Q: The target is a DUF222 domain-containing protein from Gordonia: MSHRVDRLDAGLADLVDRVGADDLSPCLYSLAITVMSAVDTGDDTEVTAALTELKERGSVAPSSALQINSLLSQYEQRAFAARRRGDQAARERAFFQARALNCVAHVIGADRGGRPARDRLRDATYEAAVACRGPAAVRSVLIRYAG

The starting antibody Fv, numbered sequentially along each chain, is: VH: EVQLQQSGPELVKPGASVKMSCKASGYTYTSIAMHWVKQKPGQGLEWIGYIFFSDGDTKYNEKFKGKATLTSDKSSSTAYMELSSLTSEDSAVYYCARIFLSQYWGQGTLVTVSA VL: DIVMTQSPATLSVTPGDRVSLSCRASQSVHIHLHWYRQKSHESPRLLIKYAFRLASGIPSRFSGSGSGSDFTLSINSVEPEDVGVYYCQNVDETPLTFGSGTKLEIK

Predicted complex (target, then binder):
Amino acid sequence: MSHRVDRLDAGLADLVDRVGADDLSPCLYSLAITVMSAVDTGDDTEVTAALTELKERGSVAPSSALQINSLLSQYEQRAFAARRRGDQAARERAFFQARALNCVAHVIGADRGGRPARDRLRDATYEAAVACRGPAAVRSVLIRYAG
Amino acid sequence: EVQLQQSGPELVKPGASVKMSCKASGYTYTSIAMHWVKQKPGQGLEWIGYIFFSDGDTKYNEKFKGKATLTSDKSSSTAYMELSSLTSEDSAVYYCARIFLSQYWGQGTLVTVSA
Amino acid sequence: DIVMTQSPATLSVTPGDRVSLSCRASQSVHIHLHWYRQKSHESPRLLIKYAFRLASGIPSRFSGSGSGSDFTLSINSVEPEDVGVYYCQNVDETPLTFGSGTKLEIK
């Protein structure tokens, strides 16, 4: 059964599968950095702290994960509000900001269930490709980690 | 605004120990580490190690194991470094810093080891 | 330990010049590389994080490029206040080693 990332770009799922077990964590982190470089999320203090915690410890505290989910909800609400008032530019900005935060949420494991790193990488890859408006930046990250 | 305020300069004799401090003020994150960096006069930068405020967990550059000891006090947001068995090779400026995405550097603590 | 090799050791330039500073890692650090400038008697100041991301408050004349083991810091029009020593740092894995530095001087 194909992953939704293959519907965006057929080769991305294959690249994810080729990332070695020891390279999954650094790959996830680099993907988040790439997304945060491509998308202006405004005040990203909470994201910066969560990613730093992840880099230093290999995981984030539940309170850090909750902060990221709260921030994601805020950007989703901004997109809904902009759509309602017909502000297409603001809607578009908030949409891509929310997709960037979805990528970060997968990277830090903020979703329920403590999913395996490769499964998180598949979902983070999909969200990153959406946030970056195409697969090119994401493919560049994955190629550097794939064996 | 986050600020890292380090303790003042130290003039110490060979063989002694010195303990310096780095106080974090402003909005600070206890879940990320405080790093320490050495710079001998006119020379480059060497990473010493880090400590987490939250639980005191540490990581050391192997070169500084036995020389540097990192401790912290979470309640005062202060990190400490103790240097033992001082020699002239320990004369340097020592910085505390936050590394990675959120970067802040202390002003440095000058240690001079003189007979 | 990852060895960070910077070149040149010293670079003498005229204001307005475009310059490039090189940093090579002994093994891949992916994009996990920072660039700093240190002025005389000051703490290091972050210029570029993660190979290419400009740090807050840093002028747009600074840019970074590269990935893996070969990295470049570029200044597209040097100003007199850019004098100092430039360091790269491995932030991929501990020990978080620094390069030996490139001293930038004005002729």

How does it sit?

A: Every structure and outcome here comes from prediction, with no binding measured. VH lies along the target's Thr45–Arg57 helix, with VH Ala33 and His35 hydrogen-bonding to target Glu56. VL meets target Tyr29, Ser30, Ile33, Lys55, Arg144 and Tyr145.

Q: How do VH Ser54→Tyr, VH Ser102→Asp and VL Asp92→Ser together change affinity?

A: They are predicted to lower it sharply. VH Ser54 hydrogen-bonds to target Arg57 in the parent sequence, where tyrosine may be too bulky. VH Ser102 grazes target Thr48 and Thr52, and the VL Asp92 backbone binds target Lys55. The variant has no reliable placement, so the cause is uncertain.

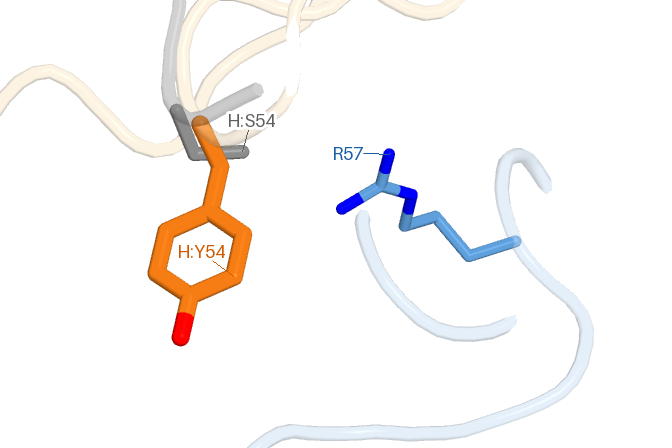
VH Ser54→Tyr overlaid on the parent pose near target Arg57, with the old side chain gray, the new orange and target residues blue. These views use one predicted model apiece and draw its polar contacts as dashes; only those that persist from model to model count as bonds in the text.

Q: True or false: VH Tyr29→Trp with VL Tyr50→Ala makes a weaker binder.

A: True, far weaker in the model, with no dependable pose. VH Tyr29 normally rests on target Thr45 and Ala49, while VL Tyr50 hydrogen-bonds to target Tyr29 and covers Ile33. Alanine gives up both ring and hydroxyl, though the larger tryptophan may also fit poorly.

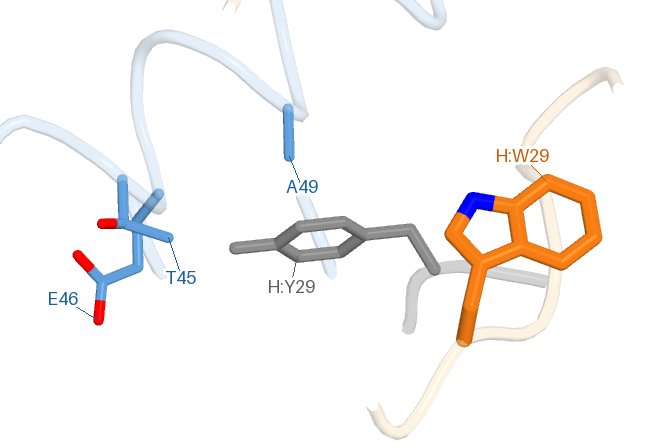
VH Tyr29→Trp overlaid on the parent pose beside target Thr45, Glu46 and Ala49.

Q: Do VH His35→Tyr, VH Phe52→Glu and VL Asp92→Tyr compromise recognition?

A: Yes, severely, as predicted binding loses any settled orientation. The mutations replace the histidine bonded to target Glu56, the ring against Glu56 and Arg57, and the residue whose backbone meets Lys55. Glutamate beside Glu56 could add repulsion.

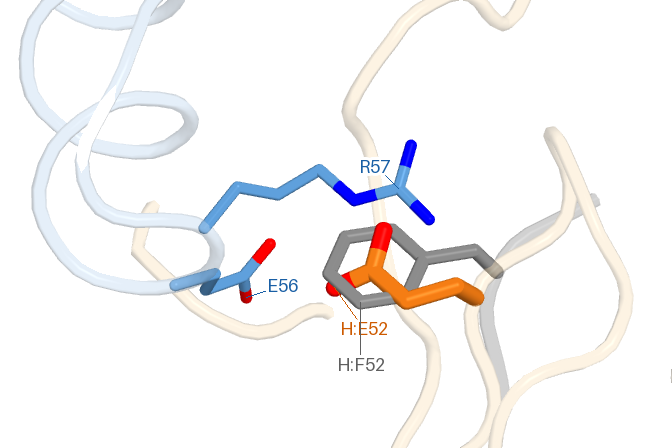
VH Phe52→Glu overlaid on the parent pose at target Glu56 and Arg57.

Q: Does VH Ser31→Arg with VL Phe52→Arg improve binding?

A: No, the prediction is roughly neutral. Where serine simply touches target Glu53, VH Arg31 forms a salt bridge and reaches Ala61, but nearby target Arg57 may offset that gain. VL position 52 makes no lasting contact either way.

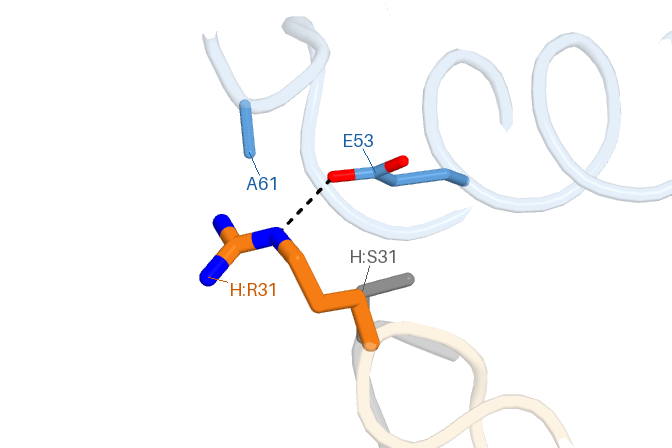
VH Ser31→Arg with target Glu53 and Ala61.

Q: Does a variant with VH Ile32→Phe, Ser54→Gly and Leu101→Phe bind more tightly?

A: No, modelled binding is much weaker, and its position is unresolved. The original isoleucine sits against target Thr52 and Glu53, and the leucine against Ile33, Thr48 and Leu51. Two rings may overcrowd these spaces, while glycine lacks the hydroxyl that binds target Arg57.

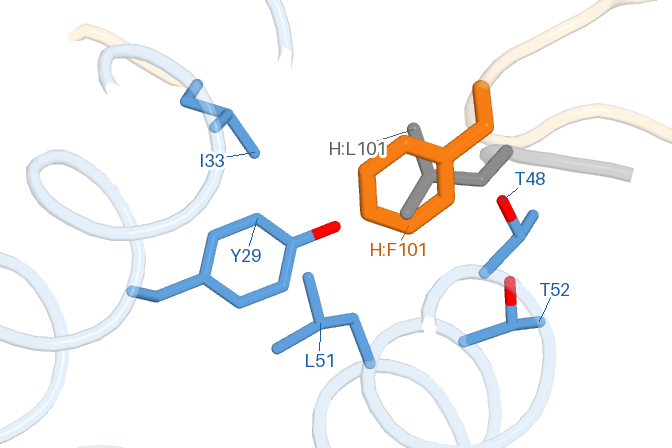
VH Leu101→Phe among target Tyr29, Ile33, Thr48, Leu51 and Thr52.

Q: What do VH Ala33→Ile and VL His32→Tyr do to affinity?

A: They probably lower it greatly. The VH Ala33 backbone binds target Glu56, and VL His32 touches target Pro26 and hydrogen-bonds to Ser30 and Lys55. Larger side chains could disrupt those close approaches, but no trustworthy pose shows how.

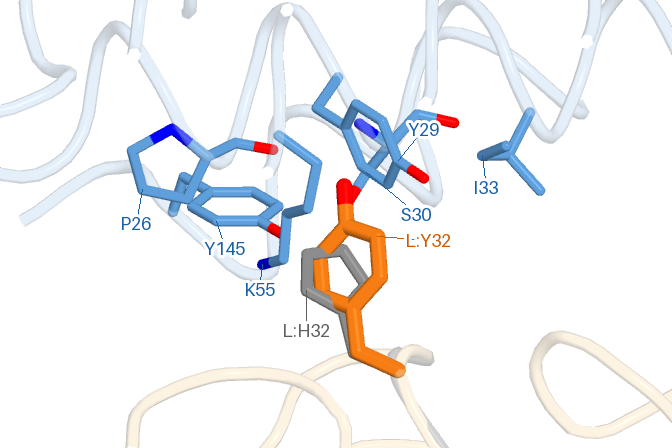
VL His32→Tyr overlaid on the parent pose amid target Pro26, Tyr29, Ser30, Ile33, Lys55 and Tyr145.

Q: True or false: VH His35→Gln, VH Leu101→Thr and VL Arg53→Phe weaken binding.

A: True, the predicted loss is large, with no clear docking. Glutamine may not reproduce histidine's bond to target Glu56, and threonine puts a hydroxyl in leucine's largely nonpolar site. VL Arg53 only brushes target Ser37 beforehand.

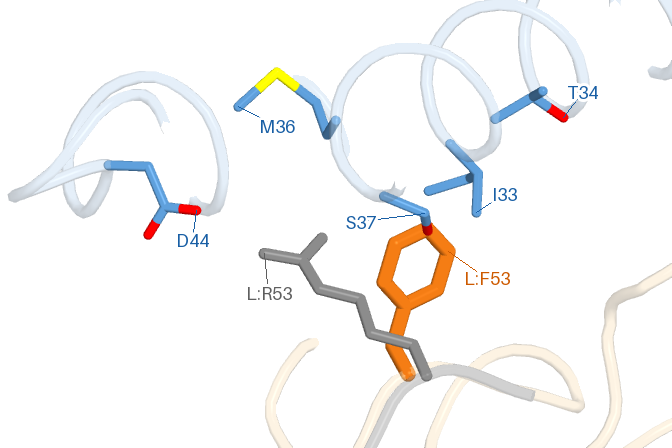
VL Arg53→Phe overlaid on the parent pose near target Ile33, Thr34, Met36, Ser37 and Asp44.

Q: Does VL His30→Phe compromise recognition?

A: No, predicted recognition improves greatly, and this becomes the parent sequence. Histidine leans on target Tyr145, whereas phenylalanine lies against Ser30, Val141 and Arg144, plausibly because a nonpolar ring suits valine and the arginine's hydrocarbon stem. Elsewhere, the VH Ser102 backbone gains a hydrogen bond to target Thr52, and VL His32 trades its bond to target Lys55 for packing against Tyr29 and Ser30.

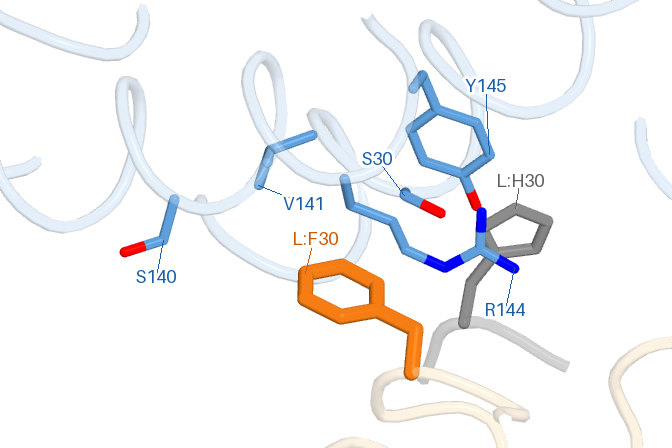
VL His30→Phe with target Ser30, Ser140, Val141, Arg144 and Tyr145.

Q: Do VH Asp57→Glu, VL Ile31→Lys and VL Tyr50→Asp improve binding?

A: No, they are expected to make it far worse, leaving no convincing pose. VH Asp57 only skims target Arg57, but both original VL residues cover target Ile33. Charges probably suit that hydrophobic spot poorly, and the tyrosine's bond to target Tyr29 is also sacrificed.

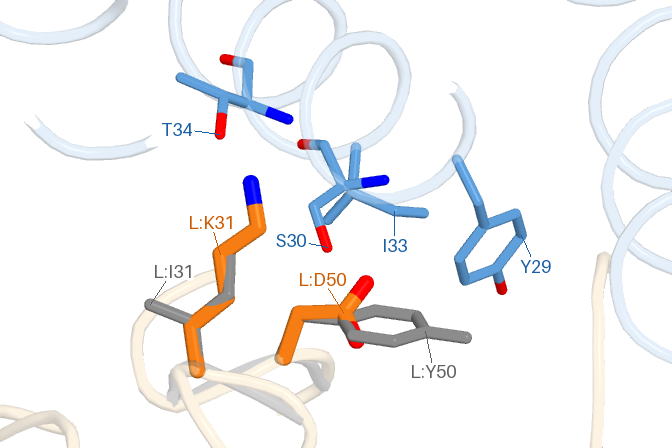
VL Tyr50→Asp and Ile31→Lys overlaid on the parent pose by target Tyr29, Ser30, Ile33 and Thr34.

Q: Does the VH Tyr27→Phe variant bind more tightly than the parent sequence?

A: No, computed binding is essentially unchanged. Tyrosine makes only glancing contact with target Thr45 and Gln67, and phenylalanine holds none, so the hydroxyl seems dispensable.

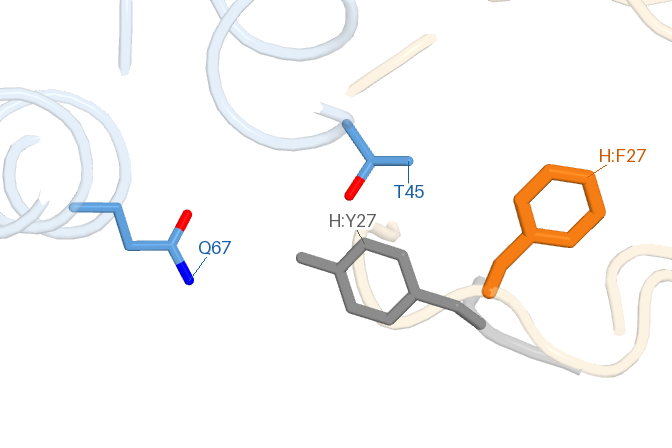
VH Tyr27→Phe near target Thr45 and Gln67.

Q: How does VH Ser31→Arg with VH Phe100→Tyr change affinity?

A: It probably raises it, and both carry forward. VH Arg31 replaces a hydrogen bond to target Glu53 with a salt bridge, while VH Tyr100 keeps the ring against target Thr52, Lys55 and Glu56. VH Tyr29 gains hydrogen bonds to target Glu53 and Ser64, although VH Ser54 loses its bond to target Arg57. Neither mutation is tested alone, so credit belongs to the pair.

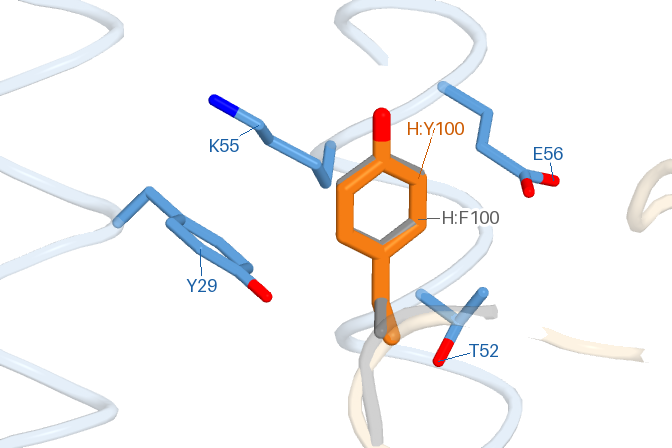
VH Phe100→Tyr with target Tyr29, Thr52, Lys55 and Glu56.

Q: True or false: VH Ile32→Leu, VH Leu101→Ala and VL Glu93→Arg make a weaker binder.

A: False, it is predicted to be stronger, and all three join the parent sequence. VH Leu32 adds target Ala49 to its contacts with Thr52 and Glu53. VH Ala101 gives up leucine's packing but keeps a backbone bond to target Thr52. VL Arg93, replacing a glutamate without steady contacts, approaches the like-charged target Arg144. Elsewhere, VL Arg53 gains a salt bridge to target Asp44, and VH Tyr29 loses its new hydrogen bonds. These mixed changes do not clearly explain the gain.

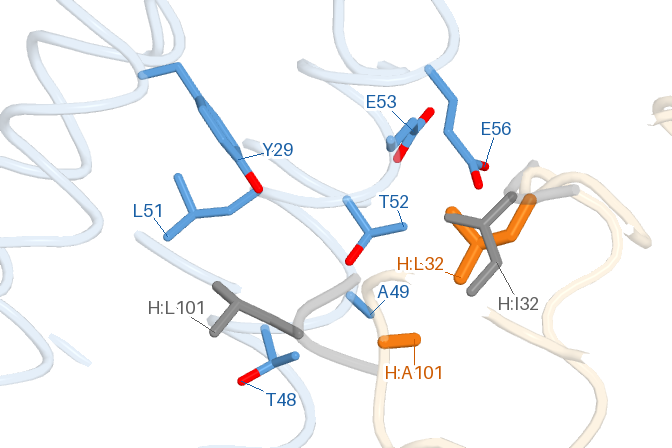
VH Ile32→Leu and Leu101→Ala with target Tyr29, Thr48, Ala49, Leu51, Thr52, Glu53 and Glu56.

Q: Does VH Asp57→Lys compromise recognition?

A: No, predicted recognition is about the same, and the aspartate stays. Its salt bridge to target Arg57 disappears and lysine finds no partner, perhaps at little cost because VH Asp55 also pairs with that arginine in the parent sequence.

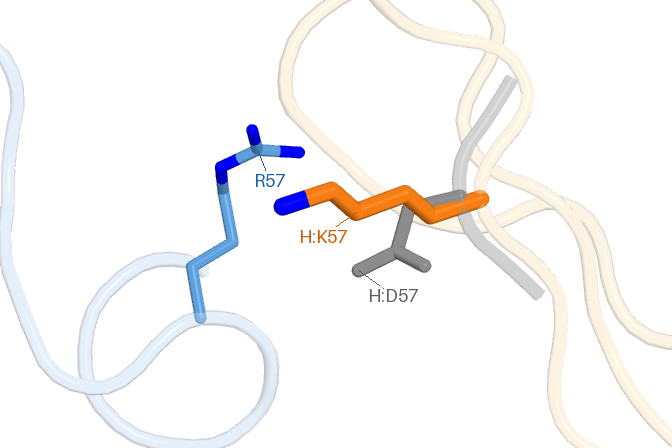
VH Asp57→Lys beside target Arg57.

Q: Does VL Ile31→Thr with VL Tyr50→Asp improve binding?

A: No, modelled binding is much worse, with no credible arrangement. VL Ile31 now only grazes target Ile33 and Thr34, so the likelier cause is losing the tyrosine that binds target Tyr29 and covers Ile33.

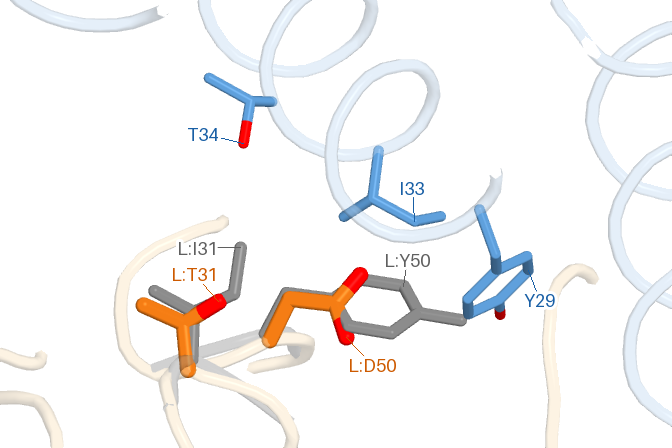
VL Tyr50→Asp and Ile31→Thr overlaid on the parent pose near target Tyr29, Ile33 and Thr34.

Q: Which design is best overall?

A: The one carrying VH Arg31, Leu32, Tyr100 and Ala101 with VL Phe30 and Arg93, predicted to bind far better than the start: VH: EVQLQQSGPELVKPGASVKMSCKASGYTYTRLAMHWVKQKPGQGLEWIGYIFFSDGDTKYNEKFKGKATLTSDKSSSTAYMELSSLTSEDSAVYYCARIYASQYWGQGTLVTVSA VL: DIVMTQSPATLSVTPGDRVSLSCRASQSVFIHLHWYRQKSHESPRLLIKYAFRLASGIPSRFSGSGSGSDFTLSINSVEPEDVGVYYCQNVDRTPLTFGSGTKLEIK

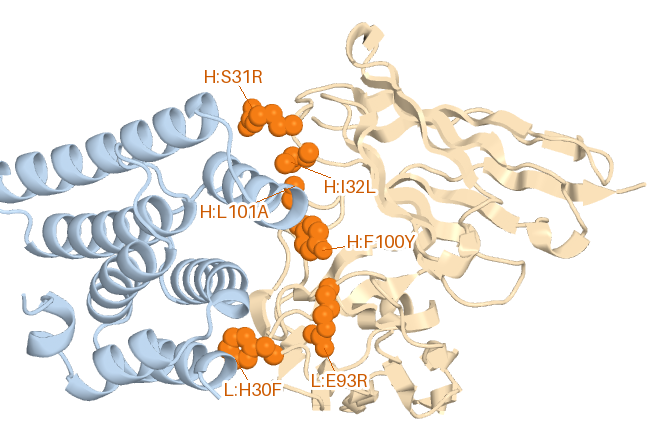
The final complex, with the target pale blue, the binder pale orange and changed side chains as orange spheres.

Q: What does this target want from a binder?

A: The predictions most clearly favor a nonpolar ring at VL 30, against target Val141 and Arg144. They also favor keeping VL Tyr50 at target Tyr29 and Ile33, VL His32 at target Ser30, and VH Ala33 and His35 bonded to target Glu56. Along that helix, the best model uses arginine at VH 31 for target Glu53, leucine at VH 32, rings at VH 29, 52 and 100, a small residue at VH 101, and VH Asp55 for target Arg57.

They disfavor charges beside target Ile33, replacing VL Tyr50 or VH His35, and extra bulk at VH 32, 33 and 101, though each warning rests on combined mutations.